Substitutions in a minibinder against a Pedobacter thioredoxin domain-containing protein

The target is a thioredoxin domain-containing protein from Pedobacter.

Target sequence: MLCLNFEANSQEIKPLKLGQKIPMAILQQTMPQLTGNSLKPDSLTLATYKGKFIILDFWATWCSSCIYQFAKLENLQQRYQDQIKILLINAVYTKDTPQRMYGILSGEKAPFIKSSLPSVYNDTVLSKLFPHAYLPHYVWLGPKGEFLALTNTDMLNEQTIKSVLEAYKQDETATAKLLKQNKL

Starting binder sequence: MDEEIRDYLRRLRQMAEMLEEHIEAVEDLKKNGDGNSSLAKIFEKFIEPMLKSMSKIARKIIRVLRR

Co-folded model of the target and the binder:
Amino acid sequence: MLCLNFEANSQEIKPLKLGQKIPMAILQQTMPQLTGNSLKPDSLTLATYKGKFIILDFWATWCSSCIYQFAKLENLQQRYQDQIKILLINAVYTKDTPQRMYGILSGEKAPFIKSSLPSVYNDTVLSKLFPHAYLPHYVWLGPKGEFLALTNTDMLNEQTIKSVLEAYKQDETATAKLLKQNKL
Amino acid sequence: MDEEIRDYLRRLRQMAEMLEEHIEAVEDLKKNGDGNSSLAKIFEKFIEPMLKSMSKIARKIIRVLRR
């Protein structure tokens, strides 16, 4: 049998459409990350946040409007930490380095203030899955990895979060009712 | 053109692109018989706030022009 291992030649990431789920392989992928607390190498996996809504915030160190929003995002993360996870995503196209990102996220230099939000760096995957022409760019994922929304900064607010949580909760209640009906 | 207005117009174009994607997502679900799903309801919940946000930006253009 001549096995040419064709599967090794075609790892291509196709953009997701609203309503589709992130592939399991991507949810389980280890991604490099840092916070304003340390430059020491660290990583995250999206699957860690299964069951929460995930808000991806695509940013760059040269995007002042991105950085301006970090205080609002910190507040929302704190208030909704049981239901949402906000992740900053810095992709390879930004040409940023972990050192430049830390310079902003650590808040050690004026005018920056410290951010506790984790940021992926050197991303080559999420930026292809969710292509965008503008920064900041926000992607909302559901608890099962569903691509729920694209938003601007104005819609990234408590009212919108509450509305989405309520709509999802209503769906979970309907599912639980069906499961009870099927019990003997 | 005033640079502030140019920025507001850019933001309106970005919002229009996002609105189009959400409307298409709702239409796709309806085409597949899923128009009453929780996902369709979630997509629809973003449409009105997007329109309201665009209206706020448009009013900012008027404010700049009145200076």

None of these binders has been made or assayed, so every structure and binding effect here is a prediction.

What happens when the starting binder takes E21K/I42F?

Result: The variant is predicted to bind better and becomes the parent sequence, the running best on which later variants are built. On the binder's second helix, I42 rests on target L148 alone, whereas F42 also reaches target V164 and A167. The broader ring plausibly covers more of this hydrophobic patch. On the first helix, K21 settles against target L150, which E21 only grazes. Either substitution could contribute.

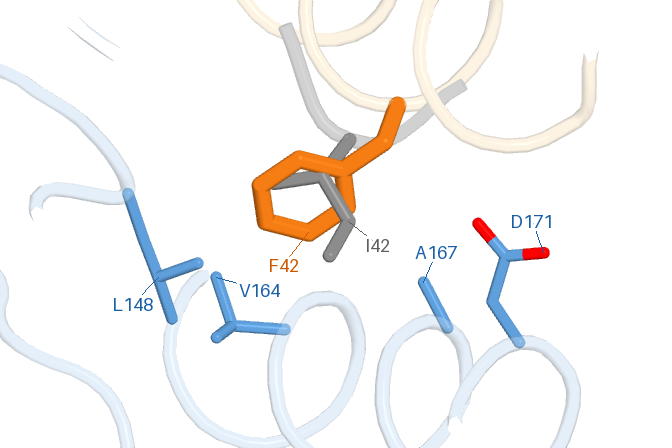
I42F is shown with the old side chain in gray, the new one in orange, and target L148, V164, A167 and D171 in blue. The close-ups each come from a single predicted structure, whose polar contacts are dashed; some don't hold up in repeat predictions, and the text doesn't count them.

How does R10F/M18H, on the first helix, affect binding?

Result: It is predicted to boost binding greatly, and both substitutions are carried forward. F10 lies against target Y134 as R10 did, now pairing ring with ring. H18 keeps the methionine's contacts with target L150 and T151 and adds N152, a polar neighbor that may suit histidine. The pose shifts, and binder R11 gains a salt bridge to target D154, so the benefit may extend beyond the substituted positions.

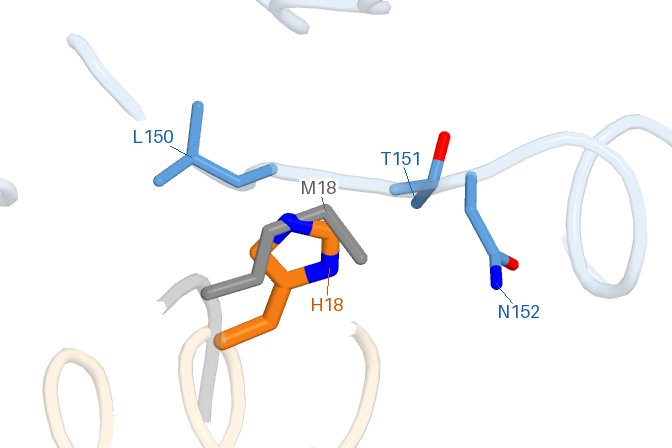
M18H is shown with target L150, T151 and N152.

What follows from F10L/F43A?

Result: This variant underperforms badly in silico, and the parent sequence stays. L10 hardly reaches target Y134. On the second helix, F43 covers target L18, G19 and L148, while alanine only brushes L148. Lost nonpolar packing at both sites is a likely cause.

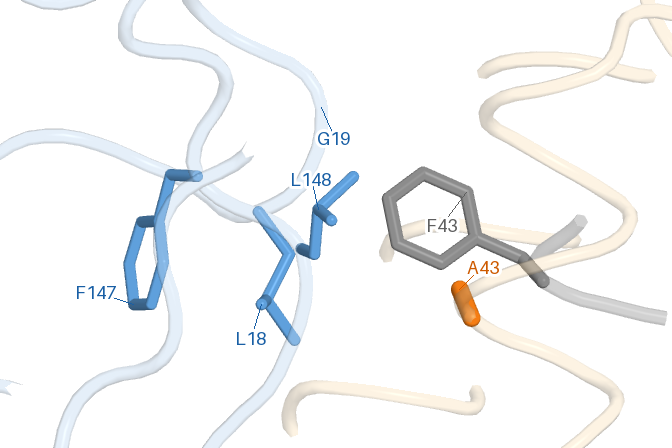
F43A is shown with target L18, G19, F147 and L148.

And what of F43I/I57V?

Result: The pair is predicted to weaken binding and is dropped. I43 holds on to target L148 but loses L18 and G19, suggesting that a branched hydrophobic side chain lacks the ring's reach. Farther along the same helix, the shorter V57 nearly loses the contact I57 makes with target D154.

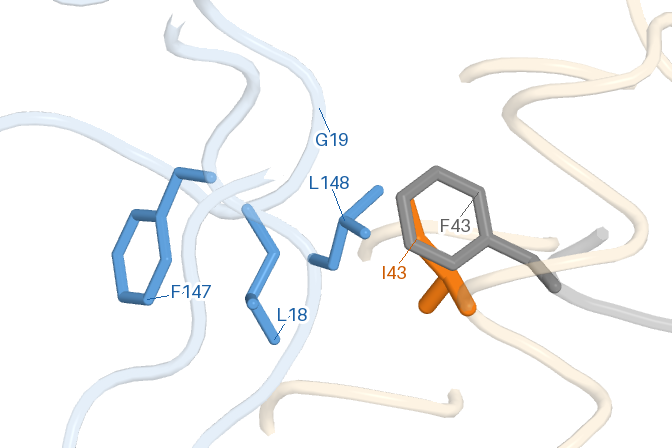
F43I is shown with target L18, G19, F147 and L148.

How does the second helix respond to L39Q/K45H?

Result: The change is computed to be unfavorable and is not kept. Binder L39 sits against target G19, which the polar glutamine only skims. H45 still touches target A167 but trades the lysine's hydrogen bond to target Q170 for one to S163. The new bond apparently does not offset what is lost.

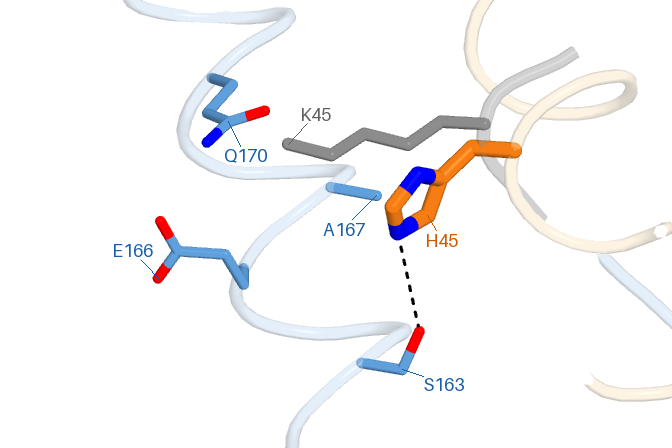
K45H is shown with target S163, E166, A167 and Q170.

What does R11Q/L39F do?

Result: It is predicted to diminish binding sharply, leaving the parent sequence in place. Neutral Q11 cannot form the arginine's salt bridge with target D154 and finds no stable partner. F39 moves off target G19 onto E146 and L148. Binder H18 also loses target T151 and N152, which suggests a loosened first helix.

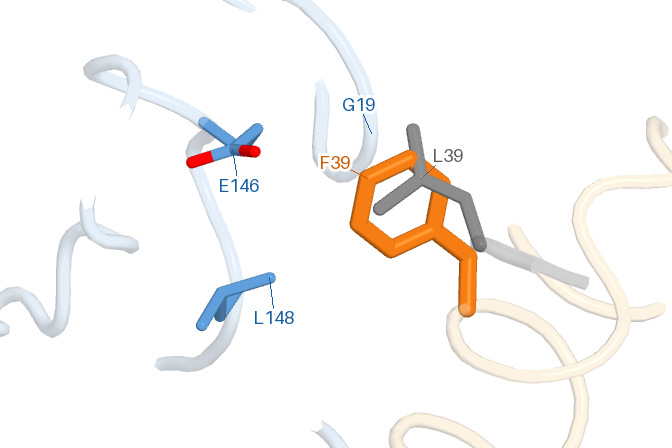
L39F is shown with target G19, E146 and L148.

What comes of S38N/F42G?

Result: The variant is predicted to bind far worse and is set aside. N38 adds a hydrogen bond to target D171, which S38 simply touches. Glycine, however, strips away the ring lying across target L148, V164, A167 and Y168, leaving only a faint contact with A167. That uncovered patch probably dominates, and glycine also tends to destabilize helices.

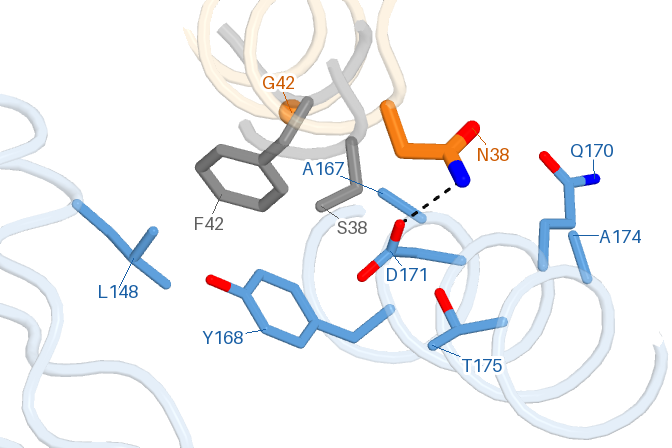
F42G and S38N are shown with target residues including L148, A167, Y168 and D171.

How does R11K/F43W compare with the parent sequence?

Result: It underperforms by a wide margin in silico and is discarded. K11 keeps the positive charge but not the salt bridge to target D154, perhaps because it lacks arginine's reach and broad guanidinium group. W43 stays on target L18 and G19 but exchanges packing against L148 for a hydrogen bond to its backbone. The two effects cannot be separated here.

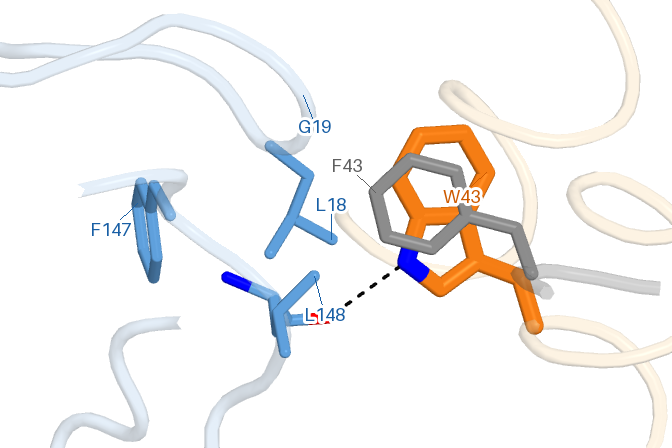
F43W is shown with target L18, G19, F147 and L148.

Where does S38L/L39I leave the binder?

Result: Predicted binding is essentially unchanged, so the parent sequence is retained. L38 touches target D171 as serine does. I39 replaces leucine's packing on target G19 with glancing contacts there and at E146 and L148. These positions seem fairly tolerant, although opposing effects could cancel.

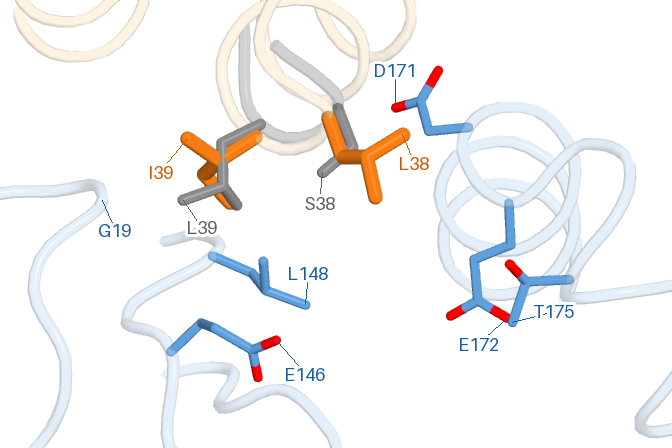
L39I and S38L are shown with target residues including G19, E146, L148 and D171.

What is the effect of F42L/M50A?

Result: This pair is predicted to bind worse and is not adopted. L42 keeps target L148 and A167 but gives up V164 and Y168, so leucine seems too small to span the patch. A50 still touches target M155, though with less nonpolar surface to offer than methionine.

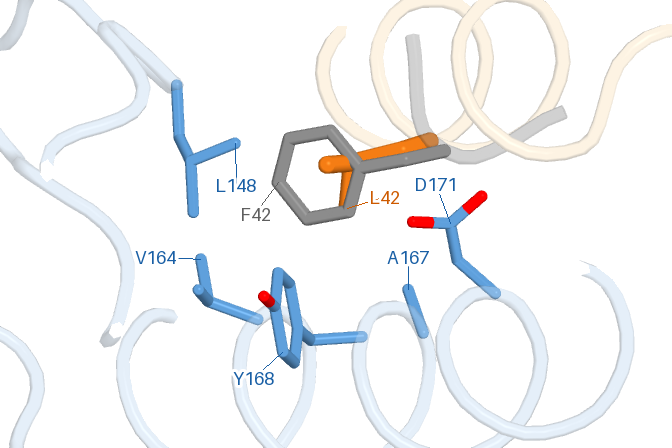
F42L is shown with target L148, V164, A167, Y168 and D171.

How does the binder fare with F10L/K21E?

Result: The combination is computed to be strongly unfavorable and is dropped. L10 remains on target Y134, and E21 touches target L18 as well as L150, so the direct contacts explain little. Elsewhere, binder H18 loses target N152. Both variants containing L10 do poorly, hinting that the aromatic ring matters, though the charge reversal at position 21 may also cost something.

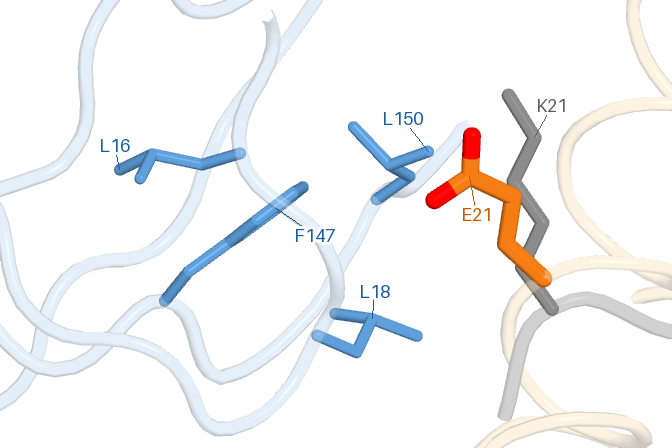
K21E is shown with target L16, L18, F147 and L150.

What about R11K/E17A?

Result: It is predicted to weaken binding severely, and the parent sequence stands. Lysine again fails to hold target D154, while A17 gives up only the glutamate's marginal contact with target Y134. The pose shifts, and binder H18 leaves target T151 and N152. Every replacement of R11 accompanies a large setback, which points to the arginine as an anchor.

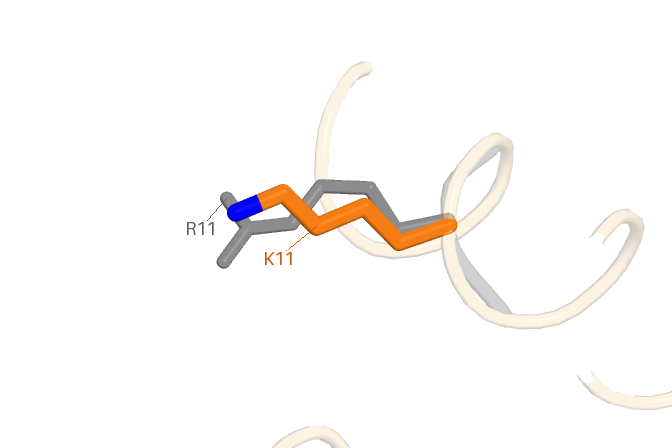
R11K is shown with the old binder laid onto the new pose, and no target residue is near enough to be drawn.

What happens with F42Y/F46Y, which adds a hydroxyl to each ring?

Result: The variant is predicted to bind much worse and is not carried forward. In the parent sequence, F42 covers target L148, V164, A167 and Y168, and binder F46 lies on target A149, M155, T160 and V164. The tyrosine variant cannot be placed reliably on the target, so its contacts are unknown. Burying hydroxyls in this largely nonpolar surface may be costly.

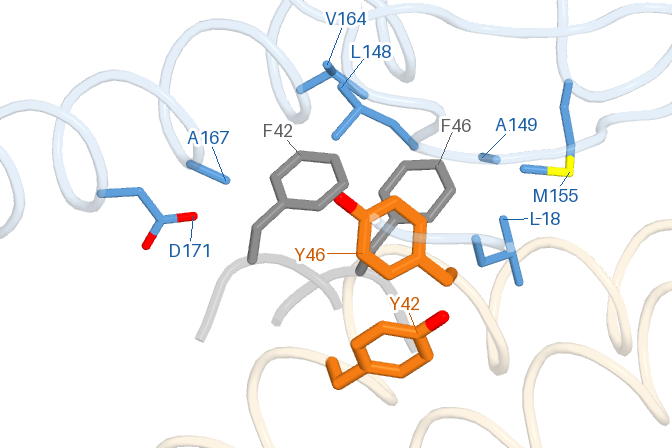
F46Y and F42Y are shown with target residues including L148, A149, M155, V164 and A167.

How does K41V/F42I turn out?

Result: It underperforms heavily in silico and is set aside. I42 touches target L148 and Y168 but misses V164 and A167, again suggesting that phenylalanine fits best. V41 just grazes target A167, where K41 has no lasting contact, and it removes a positive charge.

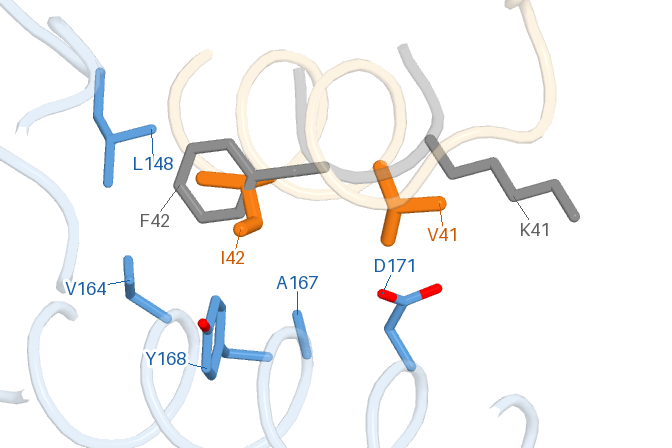
F42I and K41V are shown with target L148, V164, A167, Y168 and D171.

What does E17R/K41R bring?

Result: It is predicted to strengthen binding and becomes the parent sequence. R17 only brushes target Y134, like the glutamate before it, and position 41 still has no stable partner, so neither side chain's contacts explain the gain. Elsewhere, binder R11 adds a backbone hydrogen bond to target N152, and binder S38 moves from target D171 to hydrogen-bond with Q170. The effect may be indirect.

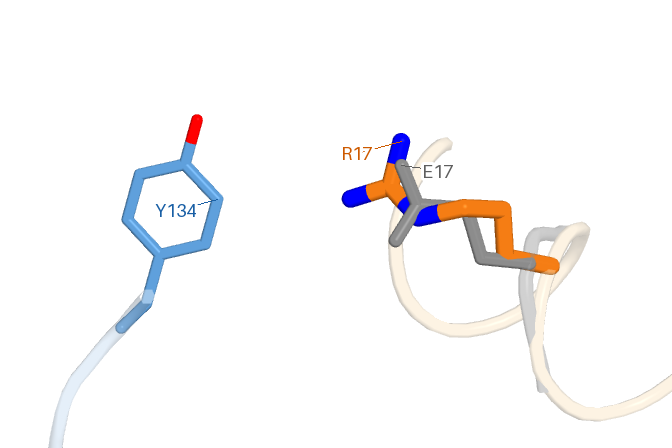
E17R is shown with target Y134.

The best design overall carries R10F/E17R/M18H/E21K/K41R/I42F. It far outperforms the starting binder in silico, and its interface is predicted with confidence.

Final binder sequence: MDEEIRDYLFRLRQMARHLEKHIEAVEDLKKNGDGNSSLARFFEKFIEPMLKSMSKIARKIIRVLRR

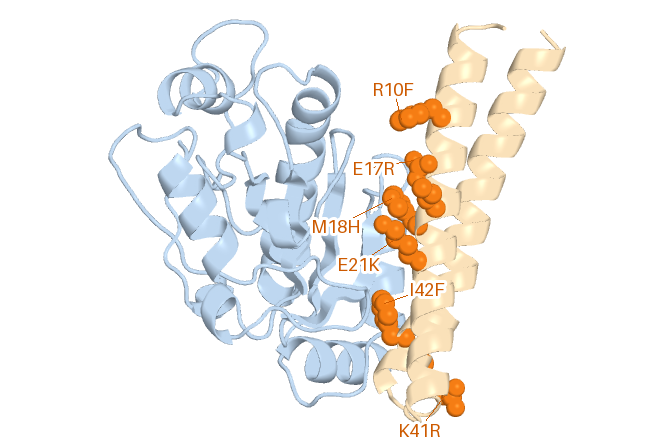
The final complex is shown with the target in pale blue, the binder in pale orange, and side chains that differ from the start as orange spheres.

What, then, does this target want from a binder? Since the substitutions all come in pairs, preferences at single positions are inferences. On the second helix, the predictions favor a cluster of phenylalanines: F42 across target L148, V164, A167 and Y168, F43 on target L18, G19 and L148, and F46 against target M155, T160 and V164. On the first helix, they favor an aromatic F10 against target Y134, an arginine at 11 to pair with target D154, and a histidine at 18 along target L150, T151 and N152. Positive side chains at binder positions 17, 21 and 41 accompany predicted gains for less clear reasons, while 38 and 39 allow some variation.

The predictions argue against smaller side chains at binder positions 10, 42 and 43, tyrosines at 42 and 46 together, and glutamine or even lysine at 11. New hydrogen bonds, as from N38, W43 or H45, do not rescue variants that give up established packing or the salt bridge.